Substitutions in an antibody against ribosomal protein bL27

The starting design is an antibody Fv whose loops rest on strands and loops of its target, bacterial large ribosomal subunit protein bL27. All structures and binding outcomes here are computed, not measured.

Starting design: VH: QVQLVQSGAEVKKPGSSVKVSCKASGGTFSDLTISWVRQAPGQGLEWMGGILIMFDETNYAQKFQGRVTITADESTSTAYMELSSLRSEDTAVYYCARPLVFGPLGPMDVWGKGTTVTVSS VL: QSVLTQPPSVSAAPGQKVTISCSGSSSKVFIDTLSWYQQLPGTAPKLLIYDANKRPSGIPDRFSGSKSGTSATLGITGLQTGDEADYYCGTIDKSDGPSLVFGGGTKLTVL

Target: MGRSKGGSGAKNGRQSNPKHLGVKKYAGELVTAGSIIVKQRGTKFFPGDNAKRAGDDSIFATADGKVVFHESNNRKYISIVNA

Predicted complex (target, then binder):
């Protein structure tokens, strides 16, 4: 679990336990709206279609569909596409 | 264009370990996933595991869990695969490969030339 | 029992068409992300098809891929003697945690 975002801003923090970060859903995987696709510190990935960035920089699906990783303009995107 | 250059052939005794290197060039190393695939003589392809370098996140095939360690050194742009407790069945060509697009188990469009590891007494 | 099943061999004459099948054992074997690889004798595999039916840059359109249900098919038209190789399908398998799996390979002989 990462550091709390609302309650602990007063302390020097570093990234919480590294095994909580990373890719949580793989390319081609079926997901539902609300599914977390990647947990990240900062924006290694950006949201594409049907995806949004959460306050903790996680990328989550905003629609049901299949996970697609793609690149554009030297940025890495995560989109959810209808199967 | 990304290129993968692997270390040379190795001859090992049963029970020892081997560490194969895979040096990447032509891209940003931290953006890569490096997967390891082996092929025993006359046999098919067998995925061993891989590493998402930006997250230092490893995935291992169940068959190799506990015997394989995959690492990456960003300062030398080199990934490593170490296989321990070698036995004659581990005689194979070991390939490193990079996915076409970023993804932990994606299609691999760039391959090293392979490293032959021979395990014999 | 194989996660991805391929015929061990296929053959056809130069100029003809051949198809190679790849069948998944369950819905946890992702056909939508299936790739095809060509391995010429003594060389590393080369990606021919990804996401079941897409060609990477530089692969001629006589190589094609399709899918149906839990199966995928590689099609090769206008066969050339240089197509004689081993062909592997591979994809994501989530049956026992996420992993990459390959079929057993198909040897194509061009007669």
């Amino acid at each position: 679990m990462g550091r709390s975002k609302g309650g602990s801003g007063a302390k020097n923090g570093r990234q919480s336990n590294p095994k909580h970060l990373g890719v949580k859903k793989y390319a081609g995987e079926l997901v539902t709206a609300g599914s977390i696709i990647v947990k990240q510190r900062g924006t290694k990935f950006f949201p594409g279609d049907n995806a949004k960035r959460a306050g903790d920089d996680s990328i989550f699906a905003t629609a049901d569909g299949k996970v697609v990783f793609h690149e554009s303009n030297n940025r890495k995107y995560i989109s959810i596409v209808n199967a | 264009q990304v290129q993968l250059v692997q270390s040379g052939a190795e001859v090992k005794k049963p029970g020892s370990s081997v560490k194969v290197s895979c040096k990447a060039s032509g891209g940003t190393f931290s953006d890569l996933t490096i997967s390891w695939v082996r092929q025993a003589p006359g046999q098919g392809l067998e995925w061993m595991g891989g590493i998402l370098i930006m997250f230092d996140e490893t995935n291992y095939a169940q068959k190799f869990q506990g015997r394989v360690t995959i690492t990456a050194d960003e300062s030398t742009s080199t990934a490593y695969m170490e296989l321990s407790s070698l036995r004659s069945e581990d005689t194979a060509v070991y390939y490193c490969a990079r996915p076409l697009v970023f993804g932990p188990l994606g299609p691999m469009d760039v391959w090293g030339k392979g490293t032959t590891v021979t395990v014999s007494s | 029992q194989s996660v991805l099943t391929q015929p061990p061999s296929v053959s056809a004459a130069p100029g003809q068409k051949v198809t190679i099948s790849c069948s998944g054992s369950s819905s946890k074997v992702f056909i939508d992300t299936l790739s095809w690889y060509q391995q010429l004798p003594g060389t590393a595999p080369k990606l021919l098809i990804y996401d079941a039916n897409k060609r990477p840059s530089g692969i001629p359109d006589r190589f094609s891929g399709s899918k149906s249900g839990t199966s995928a098919t590689l099609g090769i038209t206008g066969l050339q003697t240089g197509d004689e190789a081993d062909y592997y399908c591979g994809t994501i398998d989530k049956s026992d945690g996420p992993s990459l799996v390959f079929g057993g390979g198909t040897k194509l002989t061009v007669l």

Binder residues are marked HC (heavy chain) or LC (light chain), and unmarked residues are the target's. Numbering runs sequentially along each chain.

In CDR-H2, HC Leu52, Met54 and Phe55 cover a patch around target Val23, Lys44 and Phe45. In CDR-H3, HC Phe102 meets target Phe45 and Lys76, while HC Pro104 lies against target Val23 and Tyr26. Salt bridges join HC Asp31 to Lys76, LC Asp32 to Lys66, and LC Lys94 to Glu29. Each trial alters the current lead, the best design so far, and only improvements carry forward.

Problem: LC Asp32→Glu lengthens the CDR-L1 acid paired with target Lys66. True or false: predicted binding falls below that of the starting design.

Solution: True, it is predicted to bind less well. The variant cannot be placed reliably on the target, so its contacts offer no explanation.

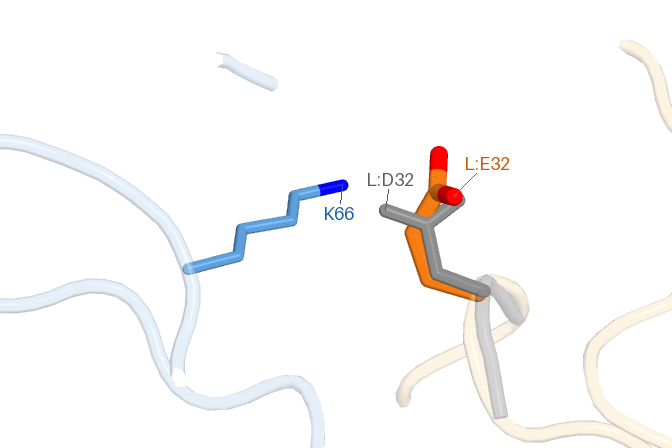
LC Asp32→Glu overlaid on the earlier pose, with the old side chain gray, the new one orange and target Lys66 blue. The close-ups each come from a single predicted structure, whose polar contacts are dashed; a bond that most other predictions lack is treated as absent in the text.

Problem: LC Lys94 in CDR-L3 rests against target Glu29 and pairs with its charge. If we make LC Lys94→His, do we lose affinity?

Solution: Yes, predicted affinity falls sharply, and no dependable pose emerges. Histidine is shorter and mostly uncharged, so it probably cannot replace the salt bridge.

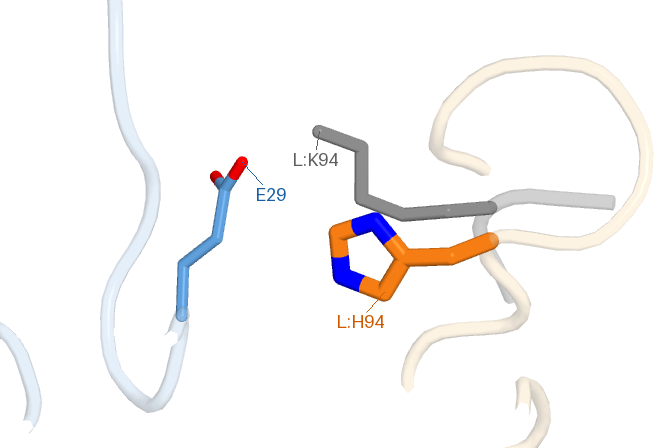
LC Lys94→His overlaid on the earlier pose, beside target Glu29.

Problem: HC Glu57 in CDR-H2 hydrogen-bonds to the backbone of target Val23. Does HC Glu57→Gln reduce the binder's hold?

Solution: No, the modelled hold becomes firmer, and this variant becomes the current lead. Glutamine keeps the bond and also settles against Gly22 and Val23. A neutral amide is probably easier to bury here than a charge.

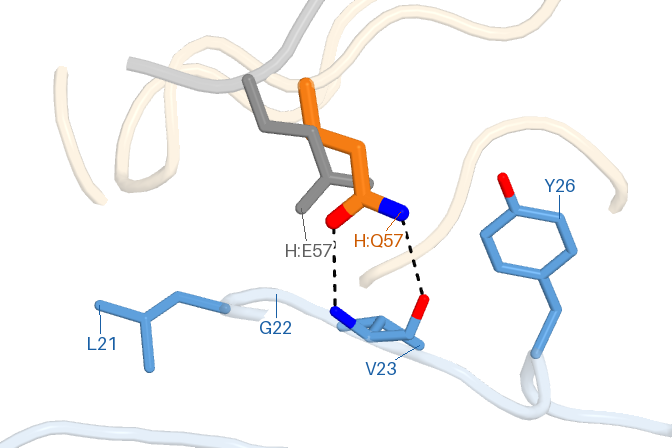
HC Glu57→Gln with target Leu21, Gly22, Val23 and Tyr26.

Problem: HC Val101 in CDR-H3 only grazes target Ala27 and Phe69. Could you say whether HC Val101→Glu is favourable for binding?

Solution: Yes, it is predicted to be favourable, and it carries forward. Glutamate lies against Ala27, Val68 and Phe69 and hydrogen-bonds to the Phe69 backbone, while LC Asp51 gains a salt bridge to Lys66. The longer, polar side chain seems to anchor the loop, although HC Asp31 now sits near the similarly charged Glu71.

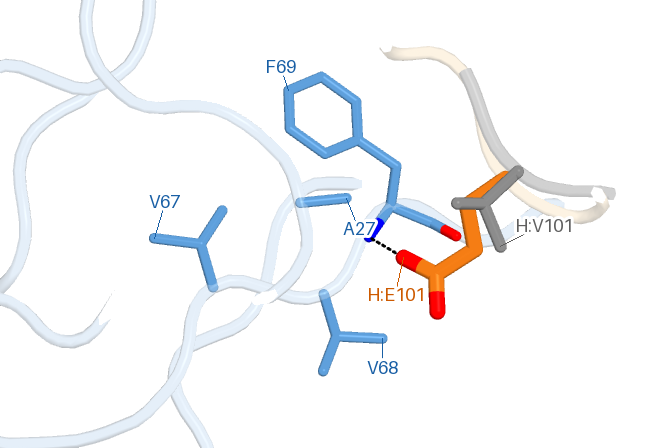
HC Val101→Glu with target Ala27, Val67, Val68 and Phe69.

Problem: LC Thr33 in CDR-L1 sits against target Gly28. Does LC Thr33→Leu improve binding?

Solution: No, predicted binding is far worse. Leucine merely brushes Ala27 and Gly28, the binder shifts, and HC Leu52 loses a contact with Tyr26. The space beside the glycine may be too tight for a larger residue.

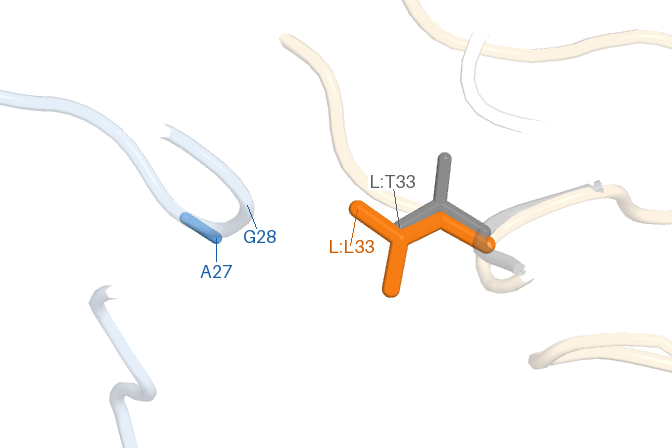
LC Thr33→Leu with target Ala27 and Gly28, the earlier binder overlaid on the new pose.

Problem: LC Ile92 in CDR-L3 also touches target Gly28. True or false: with LC Ile92→Val, the binder no longer binds as well as the current lead.

Solution: True, it is expected to bind much less well. Valine makes no lasting target contact, the pose changes, and HC Glu101 leaves Ala27. Isoleucine's extra carbon apparently supplies the reach needed.

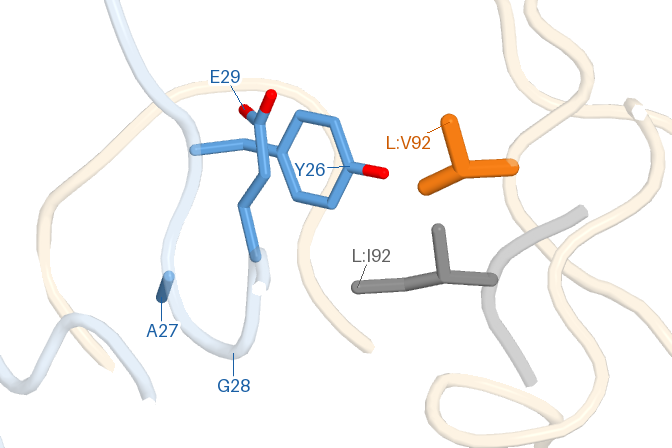
LC Ile92→Val with target Tyr26, Ala27, Gly28 and Glu29.

Problem: If we make LC Thr33→Gln, replacing the threonine on target Gly28 with a longer polar residue, do we lose affinity?

Solution: Yes, computed affinity drops steeply. Glutamine still meets Gly28, but the binder moves, taking HC Phe55 off Val23 and HC Leu52 off Tyr26. As with leucine, added bulk is the likely cause.

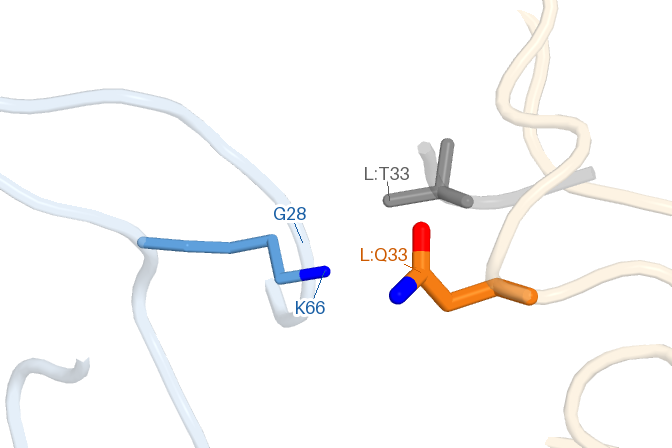
LC Thr33→Gln with target Gly28 and Lys66.

Problem: HC Glu101 touches target Ala27, Val68 and Phe69 and bonds to the Phe69 backbone. May I ask whether HC Glu101→Leu reduces the hold?

Solution: Yes, the predicted hold is greatly reduced. Leucine finds no stable contact and the binder repositions. Neither leucine nor the original valine can form a side-chain hydrogen bond, which suggests that glutamate's polar tip is what matters.

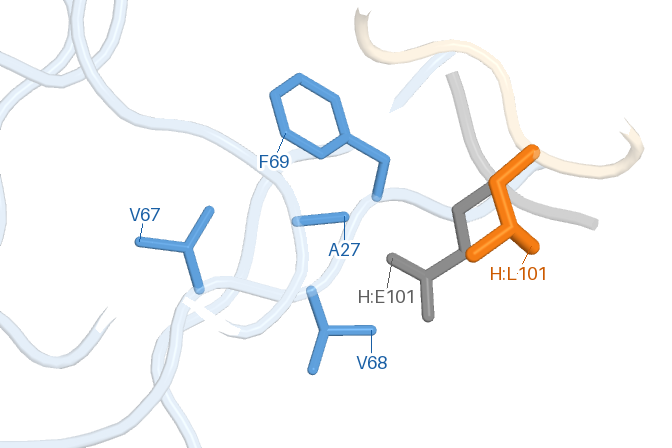
HC Glu101→Leu with target Ala27, Val67, Val68 and Phe69.

Problem: HC Pro104 in CDR-H3 lies against target Tyr26. Is HC Pro104→Val a favourable substitution?

Solution: No, it is predicted to be strongly unfavourable. Valine still touches Tyr26, but HC Leu52 and HC Asn59 stop packing there, although the latter gains a hydrogen bond to it. Proline's rigid ring may shape the loop so that several residues can gather around the tyrosine.

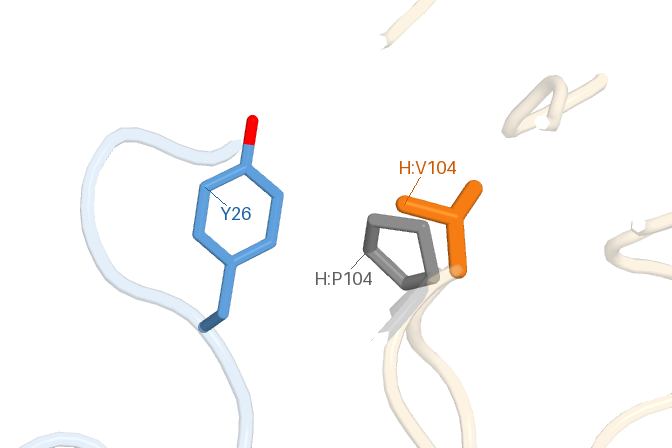
HC Pro104→Val with target Tyr26.

Problem: LC Asp51 in CDR-L2 forms a salt bridge with target Lys66. Does LC Asp51→Glu improve binding?

Solution: No, it makes modelled binding much worse. The bridge disappears, the pose moves, and HC Glu101 loses its bond to Phe69. Since the charge is unchanged, the pairing probably depends on aspartate's shorter length.

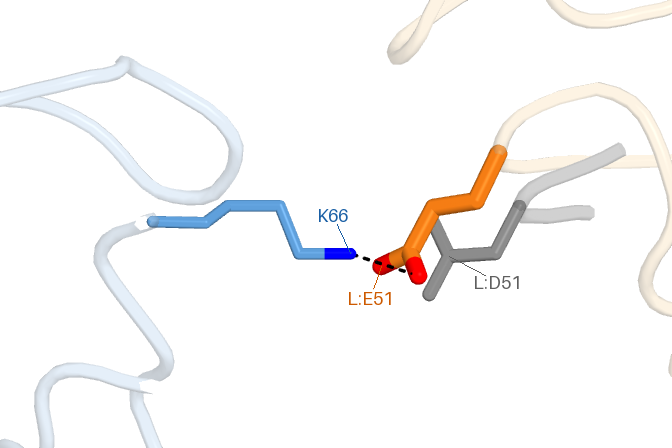
LC Asp51→Glu with target Lys66.

Problem: In the current lead, HC Phe102 nestles among target Val23, Phe45 and Phe69. True or false: HC Phe102→Tyr weakens binding.

Solution: True, predicted binding is far weaker. In a shifted pose, tyrosine rests on Lys76 instead. Its hydroxyl is probably a poor match for the hydrophobic patch.

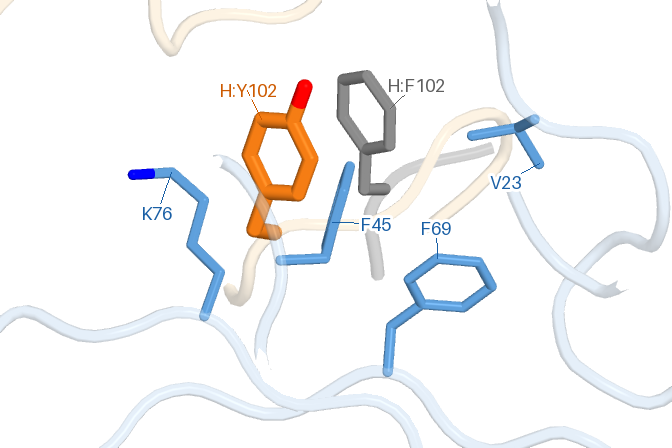
HC Phe102→Tyr with target Val23, Phe45, Phe69 and Lys76.

Problem: LC Thr33→Val swaps a hydroxyl for a methyl in the residue touching target Gly28. Do we lose affinity?

Solution: Yes, predicted affinity falls, though less than with leucine or glutamine. Valine contacts Ala27 instead, and the binder shifts. Together, these trials suggest that both threonine's small size and its hydroxyl count.

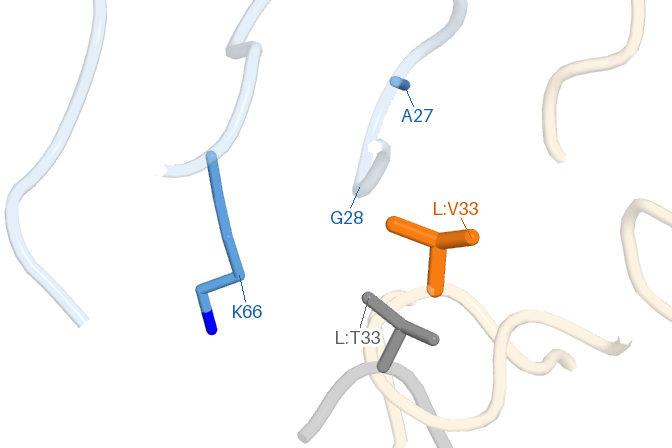
LC Thr33→Val with target Ala27, Gly28 and Lys66.

Problem: HC Phe102→Ile removes the ring that meets target Val23, Phe45 and Phe69. Does it loosen the hold?

Solution: Yes, the computed hold is reduced, though less than with tyrosine. Isoleucine only skims Phe69, and the pose changes. Being hydrophobic seems insufficient without a ring large enough to span the patch.

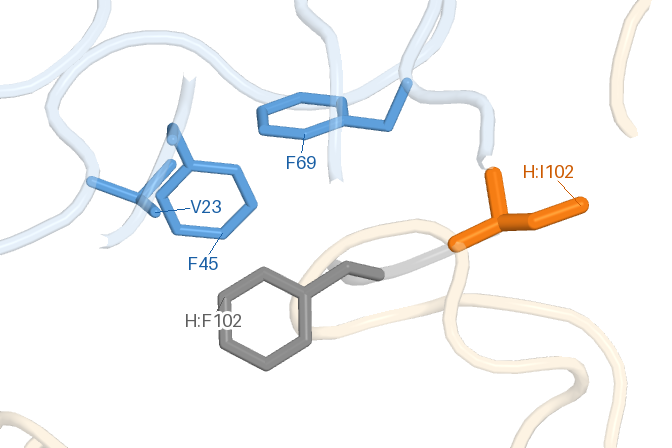
HC Phe102→Ile with target Val23, Phe45 and Phe69.

Problem: LC Pro98 in CDR-L3 rests on target Tyr26 and Glu29. Could you say whether LC Pro98→Tyr favours binding?

Solution: No, the prediction is very unfavourable. Tyrosine keeps both contacts and adds a hydrogen bond to Glu29, but the binder moves, and HC Leu52 and HC Asn59 lose their packing against Tyr26. Extra bulk or a looser loop may cost more than the new bond provides.

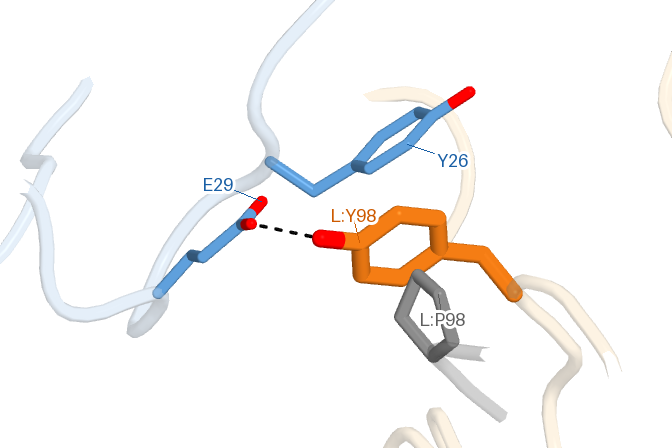
LC Pro98→Tyr with target Tyr26 and Glu29.

Problem: LC Asp93 in CDR-L3 has no consistent contact with the target. Does LC Asp93→Phe improve binding?

Solution: Yes, predicted binding improves, and the substitution joins the current lead. Phenylalanine makes no consistent contact either. Elsewhere, LC Phe30 trades target Leu30 for Glu29, and HC Glu101 loses Val68. These contacts do not explain the gain, though an indirect effect on loop shape is possible.

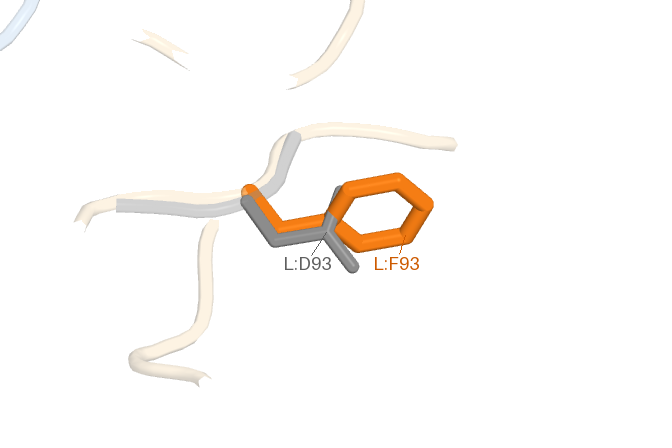
LC Asp93→Phe, with no target residue near enough to draw.

Problem: HC Gln57 lies against target Gly22 and Val23 and bonds to the Val23 backbone. True or false: HC Gln57→Glu, restoring the starting residue, leaves binding weaker than in the current lead.

Solution: True, it is predicted to bind far less well. The backbone bond survives, but the packing goes, and the shifted HC Leu52 and HC Phe55 both leave Val23. This again suggests that the site prefers a neutral amide.

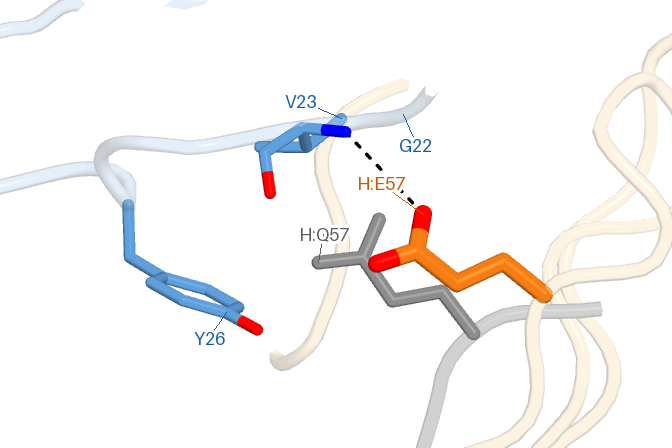
HC Gln57→Glu with target Gly22, Val23 and Tyr26.

The best design overall carries HC Glu57→Gln + HC Val101→Glu + LC Asp93→Phe. It is predicted to bind far better than the starting design, with a confidently modelled interface.

Final design: VH: QVQLVQSGAEVKKPGSSVKVSCKASGGTFSDLTISWVRQAPGQGLEWMGGILIMFDQTNYAQKFQGRVTITADESTSTAYMELSSLRSEDTAVYYCARPLEFGPLGPMDVWGKGTTVTVSS VL: QSVLTQPPSVSAAPGQKVTISCSGSSSKVFIDTLSWYQQLPGTAPKLLIYDANKRPSGIPDRFSGSKSGTSATLGITGLQTGDEADYYCGTIFKSDGPSLVFGGGTKLTVL

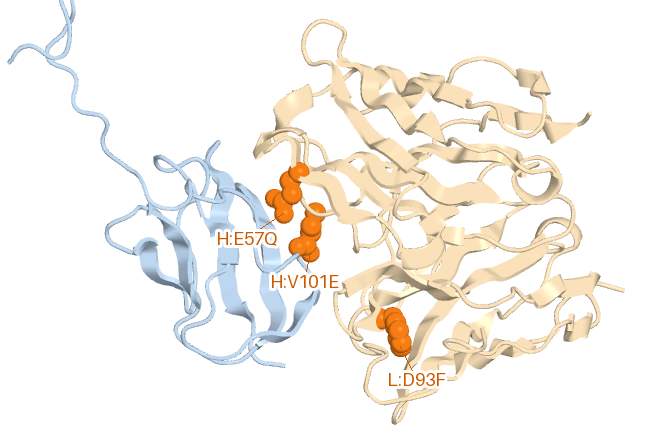
The final complex, with the target pale blue, the binder pale orange and the substituted side chains as orange spheres.

Against this target, the predictions favour polar side chains that both pack and bond to exposed backbone: neutral HC Gln57 at target Val23, and acidic HC Glu101 at target Phe69. Between them, they favour a nonpolar aromatic ring, HC Phe102, on target Val23, Phe45 and Phe69, with hydrophobic HC Leu52, Met54 and Phe55 alongside. HC Pro104 and LC Pro98 suit the surroundings of Tyr26, while Gly28 is best met by small, polar LC Thr33 and the reach of LC Ile92. Salt bridges link LC Lys94 to Glu29, LC Asp51 to Lys66 and HC Asp31 to Lys76. LC Phe93 appears to help indirectly.

The predictions argue against an acid at HC 57, an aliphatic residue at HC 101, adding a hydroxyl or losing the ring at HC 102, extra bulk at LC 33, and replacing either proline. Even conservative substitutions call for caution, since lengthening LC Asp32 or LC Asp51, shortening LC Ile92 and exchanging LC Lys94 for histidine all weaken predicted binding.